The target is a phage tail protein from Chromobacterium.

Target sequence: MKFSKKTGCFYPDDIFYSNMPGDLIEVSTEEFNAALARKAGATLDVQNGKLLIGEAPSLSDGQLLDHAKQNKTASIVTAISQLESEQHRATREVLAAILAGRAVADILHDEAGARLLRVESDISQWRAKLSDVSKAQTMAELAAIAA

Starting binder sequence: SYAEPELKKIAKEDPDPEIRKAAQEALDLLKQIKDPKKAVEAVLILKRGLRDGKNNIKAFKENGVEPEKIRKFILMNLQFAVNQLKEIVERQNQ

All structures and changes in binding described here were computed, and none was measured.

## Variant 1

Y2T+F73M changed the binder's Tyr2, in the N-terminal loop, and Phe73, in helix 4. The starting design, which served as the reference, could not be placed reliably on the target, so neither residue had known partners. The pair was predicted to diminish binding. The variant's placement was also uncertain, leaving no structural explanation.

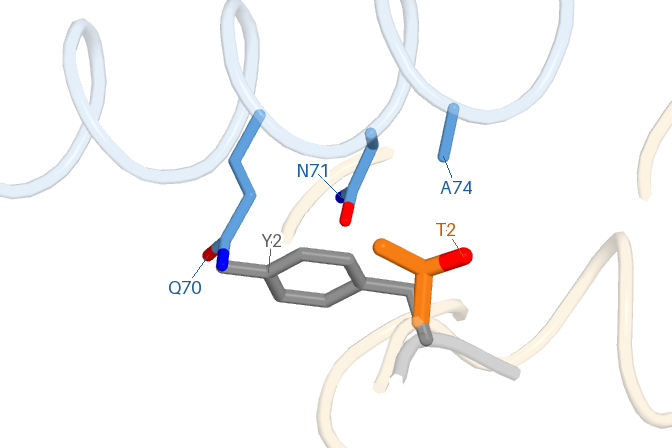
Y2T near target Gln70, Asn71 and Ala74, with the old side chain gray, the new one orange and target residues blue. These views use one predicted model apiece and draw its polar contacts as dashes; the text follows the consensus of the predictions, so the two can differ.

## Variant 2

R48I+N63F replaced two polar residues of binder helix 3, neither with assignable contacts, by hydrophobic ones. This variant was predicted to bind more weakly. Without a dependable model of the complex, the loss could not be traced to either substitution.

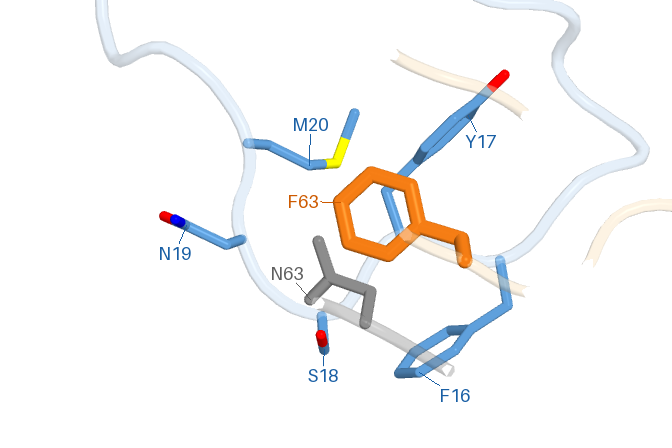
N63F beside target residues Phe16 through Met20.

## Variant 3

N56Q lengthened an amide side chain in helix 3 whose partners were likewise unknown. Predicted binding was essentially unchanged. The binding mode remained unresolved, and the substitution was not kept.

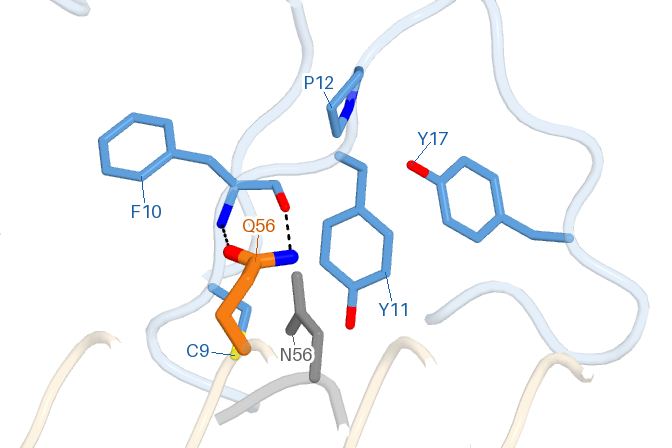
N56Q with target Cys9, Phe10, Tyr11, Pro12 and Tyr17.

## Variant 4

N63L changed only the binder's Asn63, still without defined contacts, to a nonpolar residue of similar size. The substitution was computed to be unfavorable. Losing the amide may have mattered, but no reliable structure showed how.

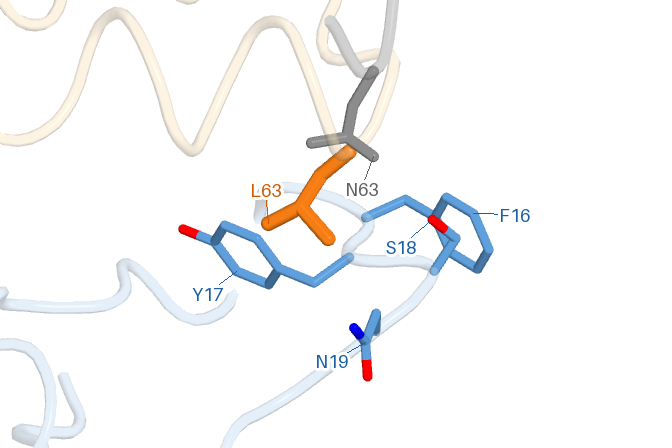
N63L next to target Phe16, Tyr17, Ser18 and Asn19.

## Variant 5

I45L moved the branch point of a helix 3 side chain that had no established partner. It was predicted to boost binding and became the reference. A credible complex now emerged, with binder Leu45 against target Ala40. Leucine generally suits a helix better than β-branched isoleucine and may also have fitted this small neighbor better.

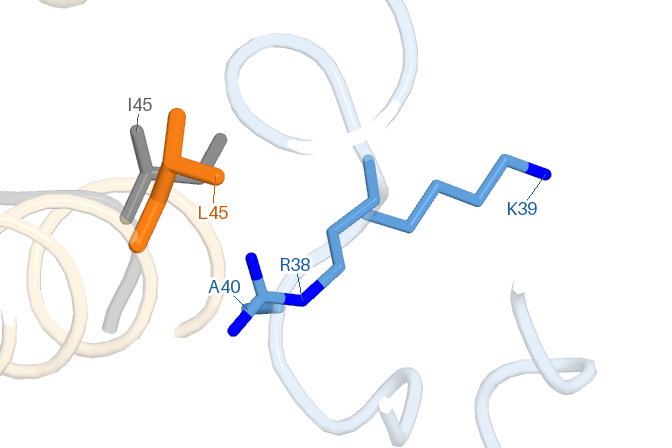
I45L with target Arg38, Lys39 and Ala40.

## Variant 6

V40N+L44S+F60V+N63H ran along binder helix 3. Val40 had rested on target Leu64, His67 and Ala68, Leu44 on His67, and Phe60 on Pro12, Ile15 and Tyr17. Binder Asn63 had touched target Tyr17 and hydrogen-bonded to Ser18. The combination was predicted to bind worse, and the complex became uncertain again. Stripping hydrophobic surface from separate patches was a plausible cause, though the individual effects could not be separated.

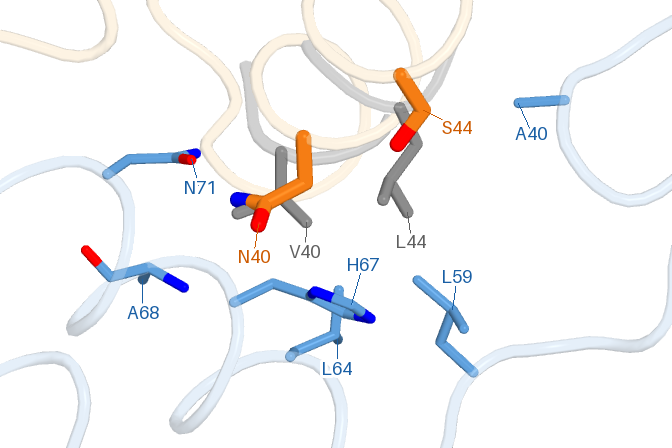
V40N and L44S, superimposed on the earlier pose, with target Ala40, Leu59, Leu64, His67, Ala68 and Asn71.

## Variant 7

V65M+F80L altered binder Val65, a loop residue touching target Ile15, and Phe80, which lay in helix 4 against target Asn33 and Leu36. The pair was computed to be strongly unfavorable, and no trustworthy arrangement remained. Leucine may have covered the target helix less well than the ring, or methionine may have fitted the loop poorly.

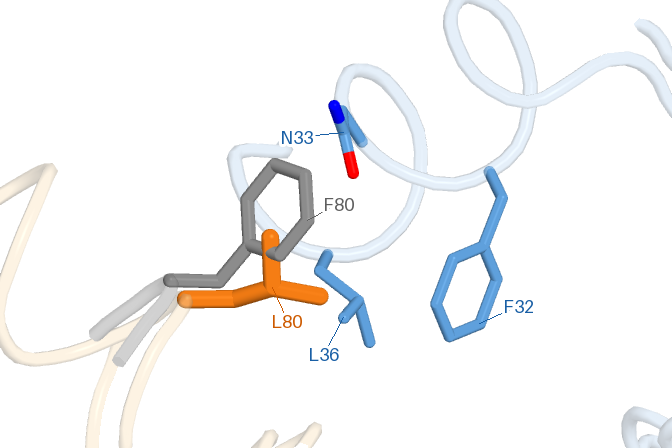
F80L with target Phe32, Asn33 and Leu36.

## Variant 8

F60I exchanged the helix 3 ring that met target Pro12, Ile15 and Tyr17 for a branched aliphatic group. Predicted binding fell sharply, and the binder lost its defined position. Hydrophobicity alone was apparently insufficient: proline and tyrosine both pair well with aromatic faces, which neither isoleucine nor the valine tried earlier could supply.

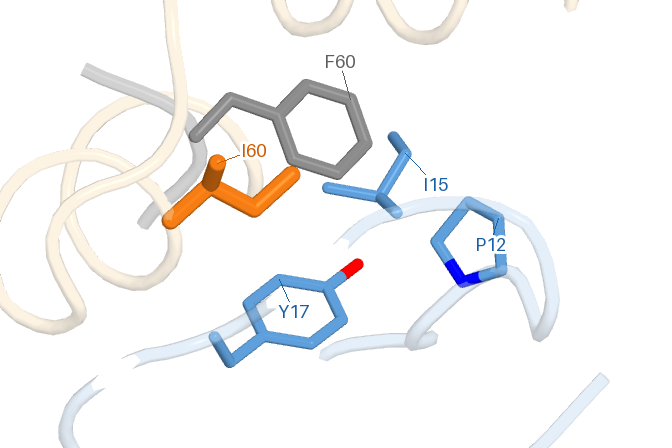
F60I with target Pro12, Ile15 and Tyr17.

## Variant 9

N63F returned, this time alone and in the I45L reference, where binder Asn63 contacted target Tyr17 and hydrogen-bonded to Ser18. The variant was predicted to bind more weakly. Its contacts could not be assigned, but phenylalanine, like leucine, cannot form side-chain hydrogen bonds, suggesting that this target loop preferred a small polar partner.

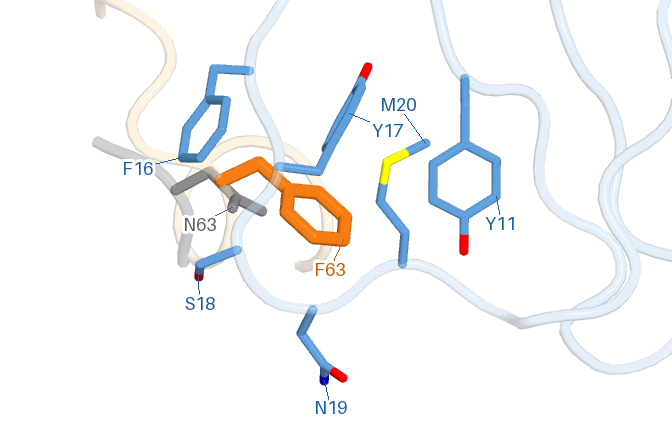
N63F, overlaid on the earlier pose, with target Tyr11 and Phe16 through Met20.

## Variant 10

K69N shortened and neutralized a helix 4 residue that had touched target Ile15 and hydrogen-bonded to the backbone of Asp14. This was predicted to boost binding greatly, and the reference now carried I45L+K69N.

Binder Asn69 kept only the Ile15 contact. Elsewhere, binder Phe60 and Asn63 gained contact and a hydrogen bond, respectively, with target Tyr11, and the Glu62 backbone bonded to target Asn19. Binder Glu4 and Asn56 lost hydrogen bonds to target Ser75 and Phe10, and Val40 left target His67. The local contacts did not explain the gain; the shorter side chain perhaps let the binder settle differently.

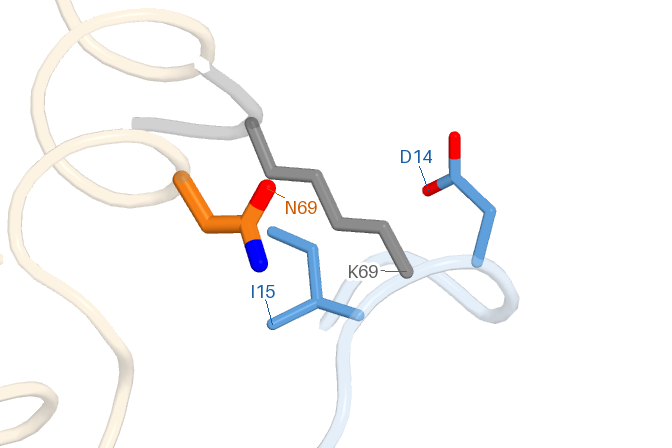
K69N with target Asp14 and Ile15.

## Variant 11

F80R put a charge in place of the helix 4 ring lying against target Asn33, Leu36 and Ala37. Binding was predicted to be far weaker, with no reliable docking position. A flexible, charged side chain probably substituted poorly for a ring on this largely nonpolar patch, consistent with the earlier predicted loss involving F80L.

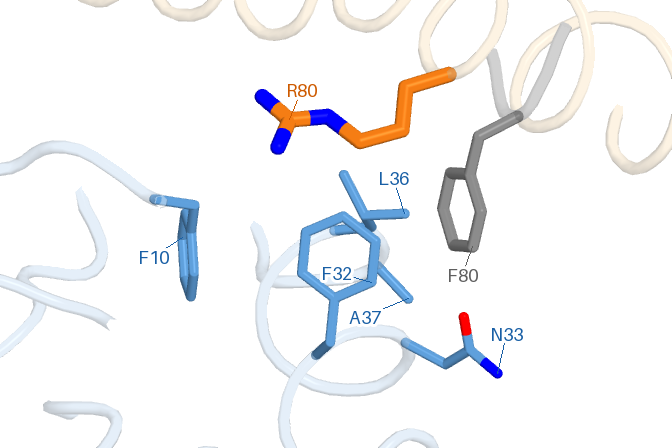
F80R with target Phe10, Phe32, Asn33, Leu36 and Ala37.

## Variant 12

Y2V+V40L+R48L+N63M changed the binder's N-terminal loop and helix 3. The Tyr2 backbone had bonded to target Asn71, and Val40 had touched target Leu64 and Ala68. Binder Arg48 had lain along target Arg38 and Ala40, hydrogen-bonding to the Leu36 and Arg38 backbones. Binder Asn63 had hydrogen-bonded to target Tyr11 and Asn19, and through its backbone to Ser18.

The set was computed to be highly unfavorable, and the complex was no longer well defined. Losing polar groups at binder positions 48 and 63 could have contributed, although no substitution was isolated.

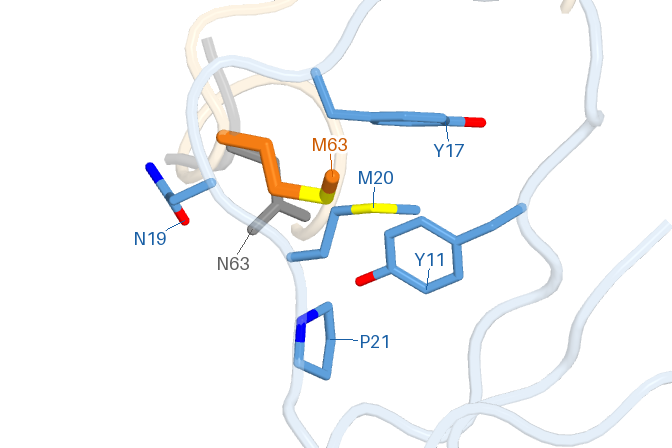
N63M, placed on the earlier pose, with target Tyr11, Tyr17, Asn19, Met20 and Pro21.

## Variant 13

In S1M+R51V+D52E+F73I, binder Ser1 and Arg51 had only grazed target Lys72 and Ala40, respectively. Binder Asp52, in helix 3, had formed a salt bridge with target Arg38, while Phe73 had sat against target Pro12 and Phe32. The variant was predicted to bind much worse.

Binder Met1 and Val51 found no lasting partners, and Glu52 preserved the salt bridge. Ile73 touched target Ile15 instead of Pro12 and Phe32, while binder Arg48 lost target Ala40. The missing ring was a reasonable suspect, but it was never tested alone.

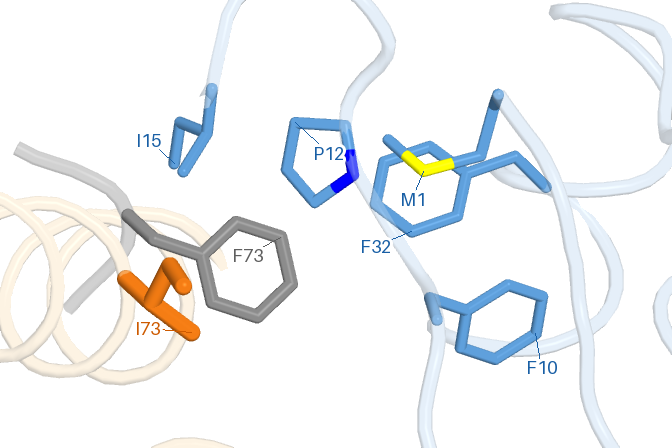
F73I with target Met1, Phe10, Pro12, Ile15 and Phe32.

## Variant 14

P36L+A39Q+R48Q+N56Q lay entirely in binder helix 3. Pro36 had touched target Met139, Ala39 had no consistent partner, and Asn56 had met target Cys9. Binder Arg48 had made its hydrogen bonds to the target backbone while sitting near the like charge of Arg38. Together the substitutions were predicted to improve binding, and all entered the reference.

Binder Leu36 reached target Met139, Leu142 and Ala143, while Gln39 brushed Asn71. Gln48 stayed against target Arg38 and Ala40 but now bonded to the Gly41 backbone, and Gln56 added a bond to the Phe10 backbone. Binder Val40 regained target His67 and Ala59 met Cys9, although Lys37 lost its salt bridge to target Asp61 and Phe60 left Tyr11. Broader hydrophobic contact and reduced repulsion may both have helped. No substitution could take sole credit, and N56Q had made no predicted difference in the starting design.

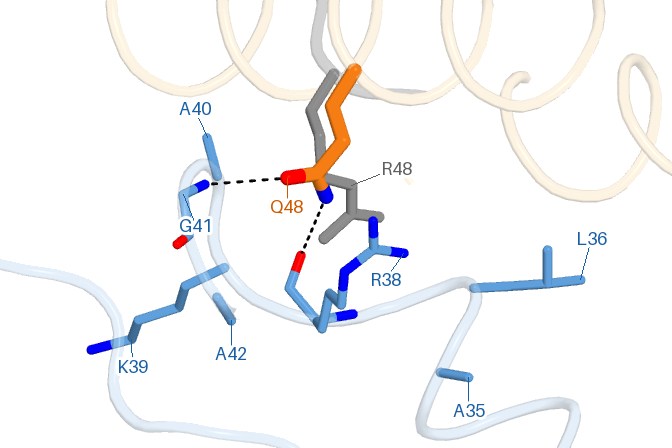
R48Q with target Ala35, Leu36 and Arg38 through Ala42.

## Variant 15

E4Y+A59M enlarged binder Glu4, in helix 1 and without a persistent target contact, and Ala59, in helix 3 against target Cys9. The variant was predicted to bind more tightly, and both substitutions were kept.

Binder Tyr4 met target Thr78, and Met59 spread over Cys9, Tyr11 and Tyr17. Binder Asn55 gained a hydrogen bond to the target's Thr7 backbone, Asn63 traded its Tyr11 bond for contact with Tyr17, and Glu62 lost its bond to Asn19. Either larger side chain may have helped by covering previously unused surface.

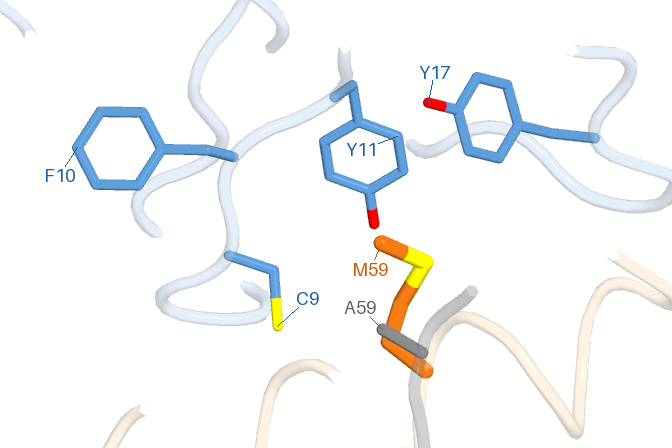
A59M with target Cys9, Phe10, Tyr11 and Tyr17.

## The resulting design

The best design combined E4Y+P36L+A39Q+I45L+R48Q+N56Q+A59M+K69N. It was predicted to bind far better than the starting design, with a confidently modelled interface.

Final binder sequence: SYAYPELKKIAKEDPDPEIRKAAQEALDLLKQIKDLKKQVEAVLLLKQGLRDGKNQIKMFKENGVEPENIRKFILMNLQFAVNQLKEIVERQNQ

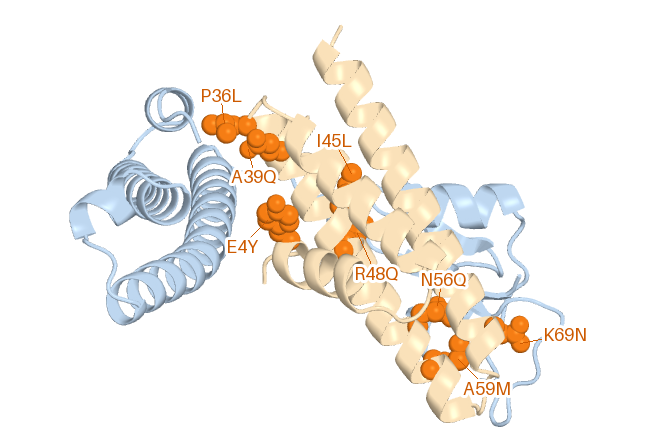
The final complex, with the target pale blue, the binder pale orange and side chains differing from the start as orange spheres.

## What the predictions favor

Binder helices 3 and 4 carried most of the modelled interface. The predictions favored phenylalanine at binder position 60, against target Pro12 and Tyr17, and at 80, against Asn33, Leu36 and Ala37. Single substitutions also supported Leu45 by target Ala40, the short, neutral Asn69 by Ile15, and Asn63 along the Tyr17–Asn19 loop.

Evidence from combined substitutions was less direct. It favored an aromatic ring at binder position 73 near target Phe32, nonpolar residues at 40 and 44 against the helix bearing His67, and larger side chains at 4, 36 and 59 to reach target Thr78, the C-terminal helix and Tyr11, respectively. Near target Arg38, the best design paired a neutral, polar Gln48 with an acidic Asp52, while binder Asn55 and Gln56 bonded to the backbone of target Thr7 and Phe10.

The predictions argued against removing the interface phenylalanines, putting a positive charge at binder position 80, or making position 63 hydrophobic.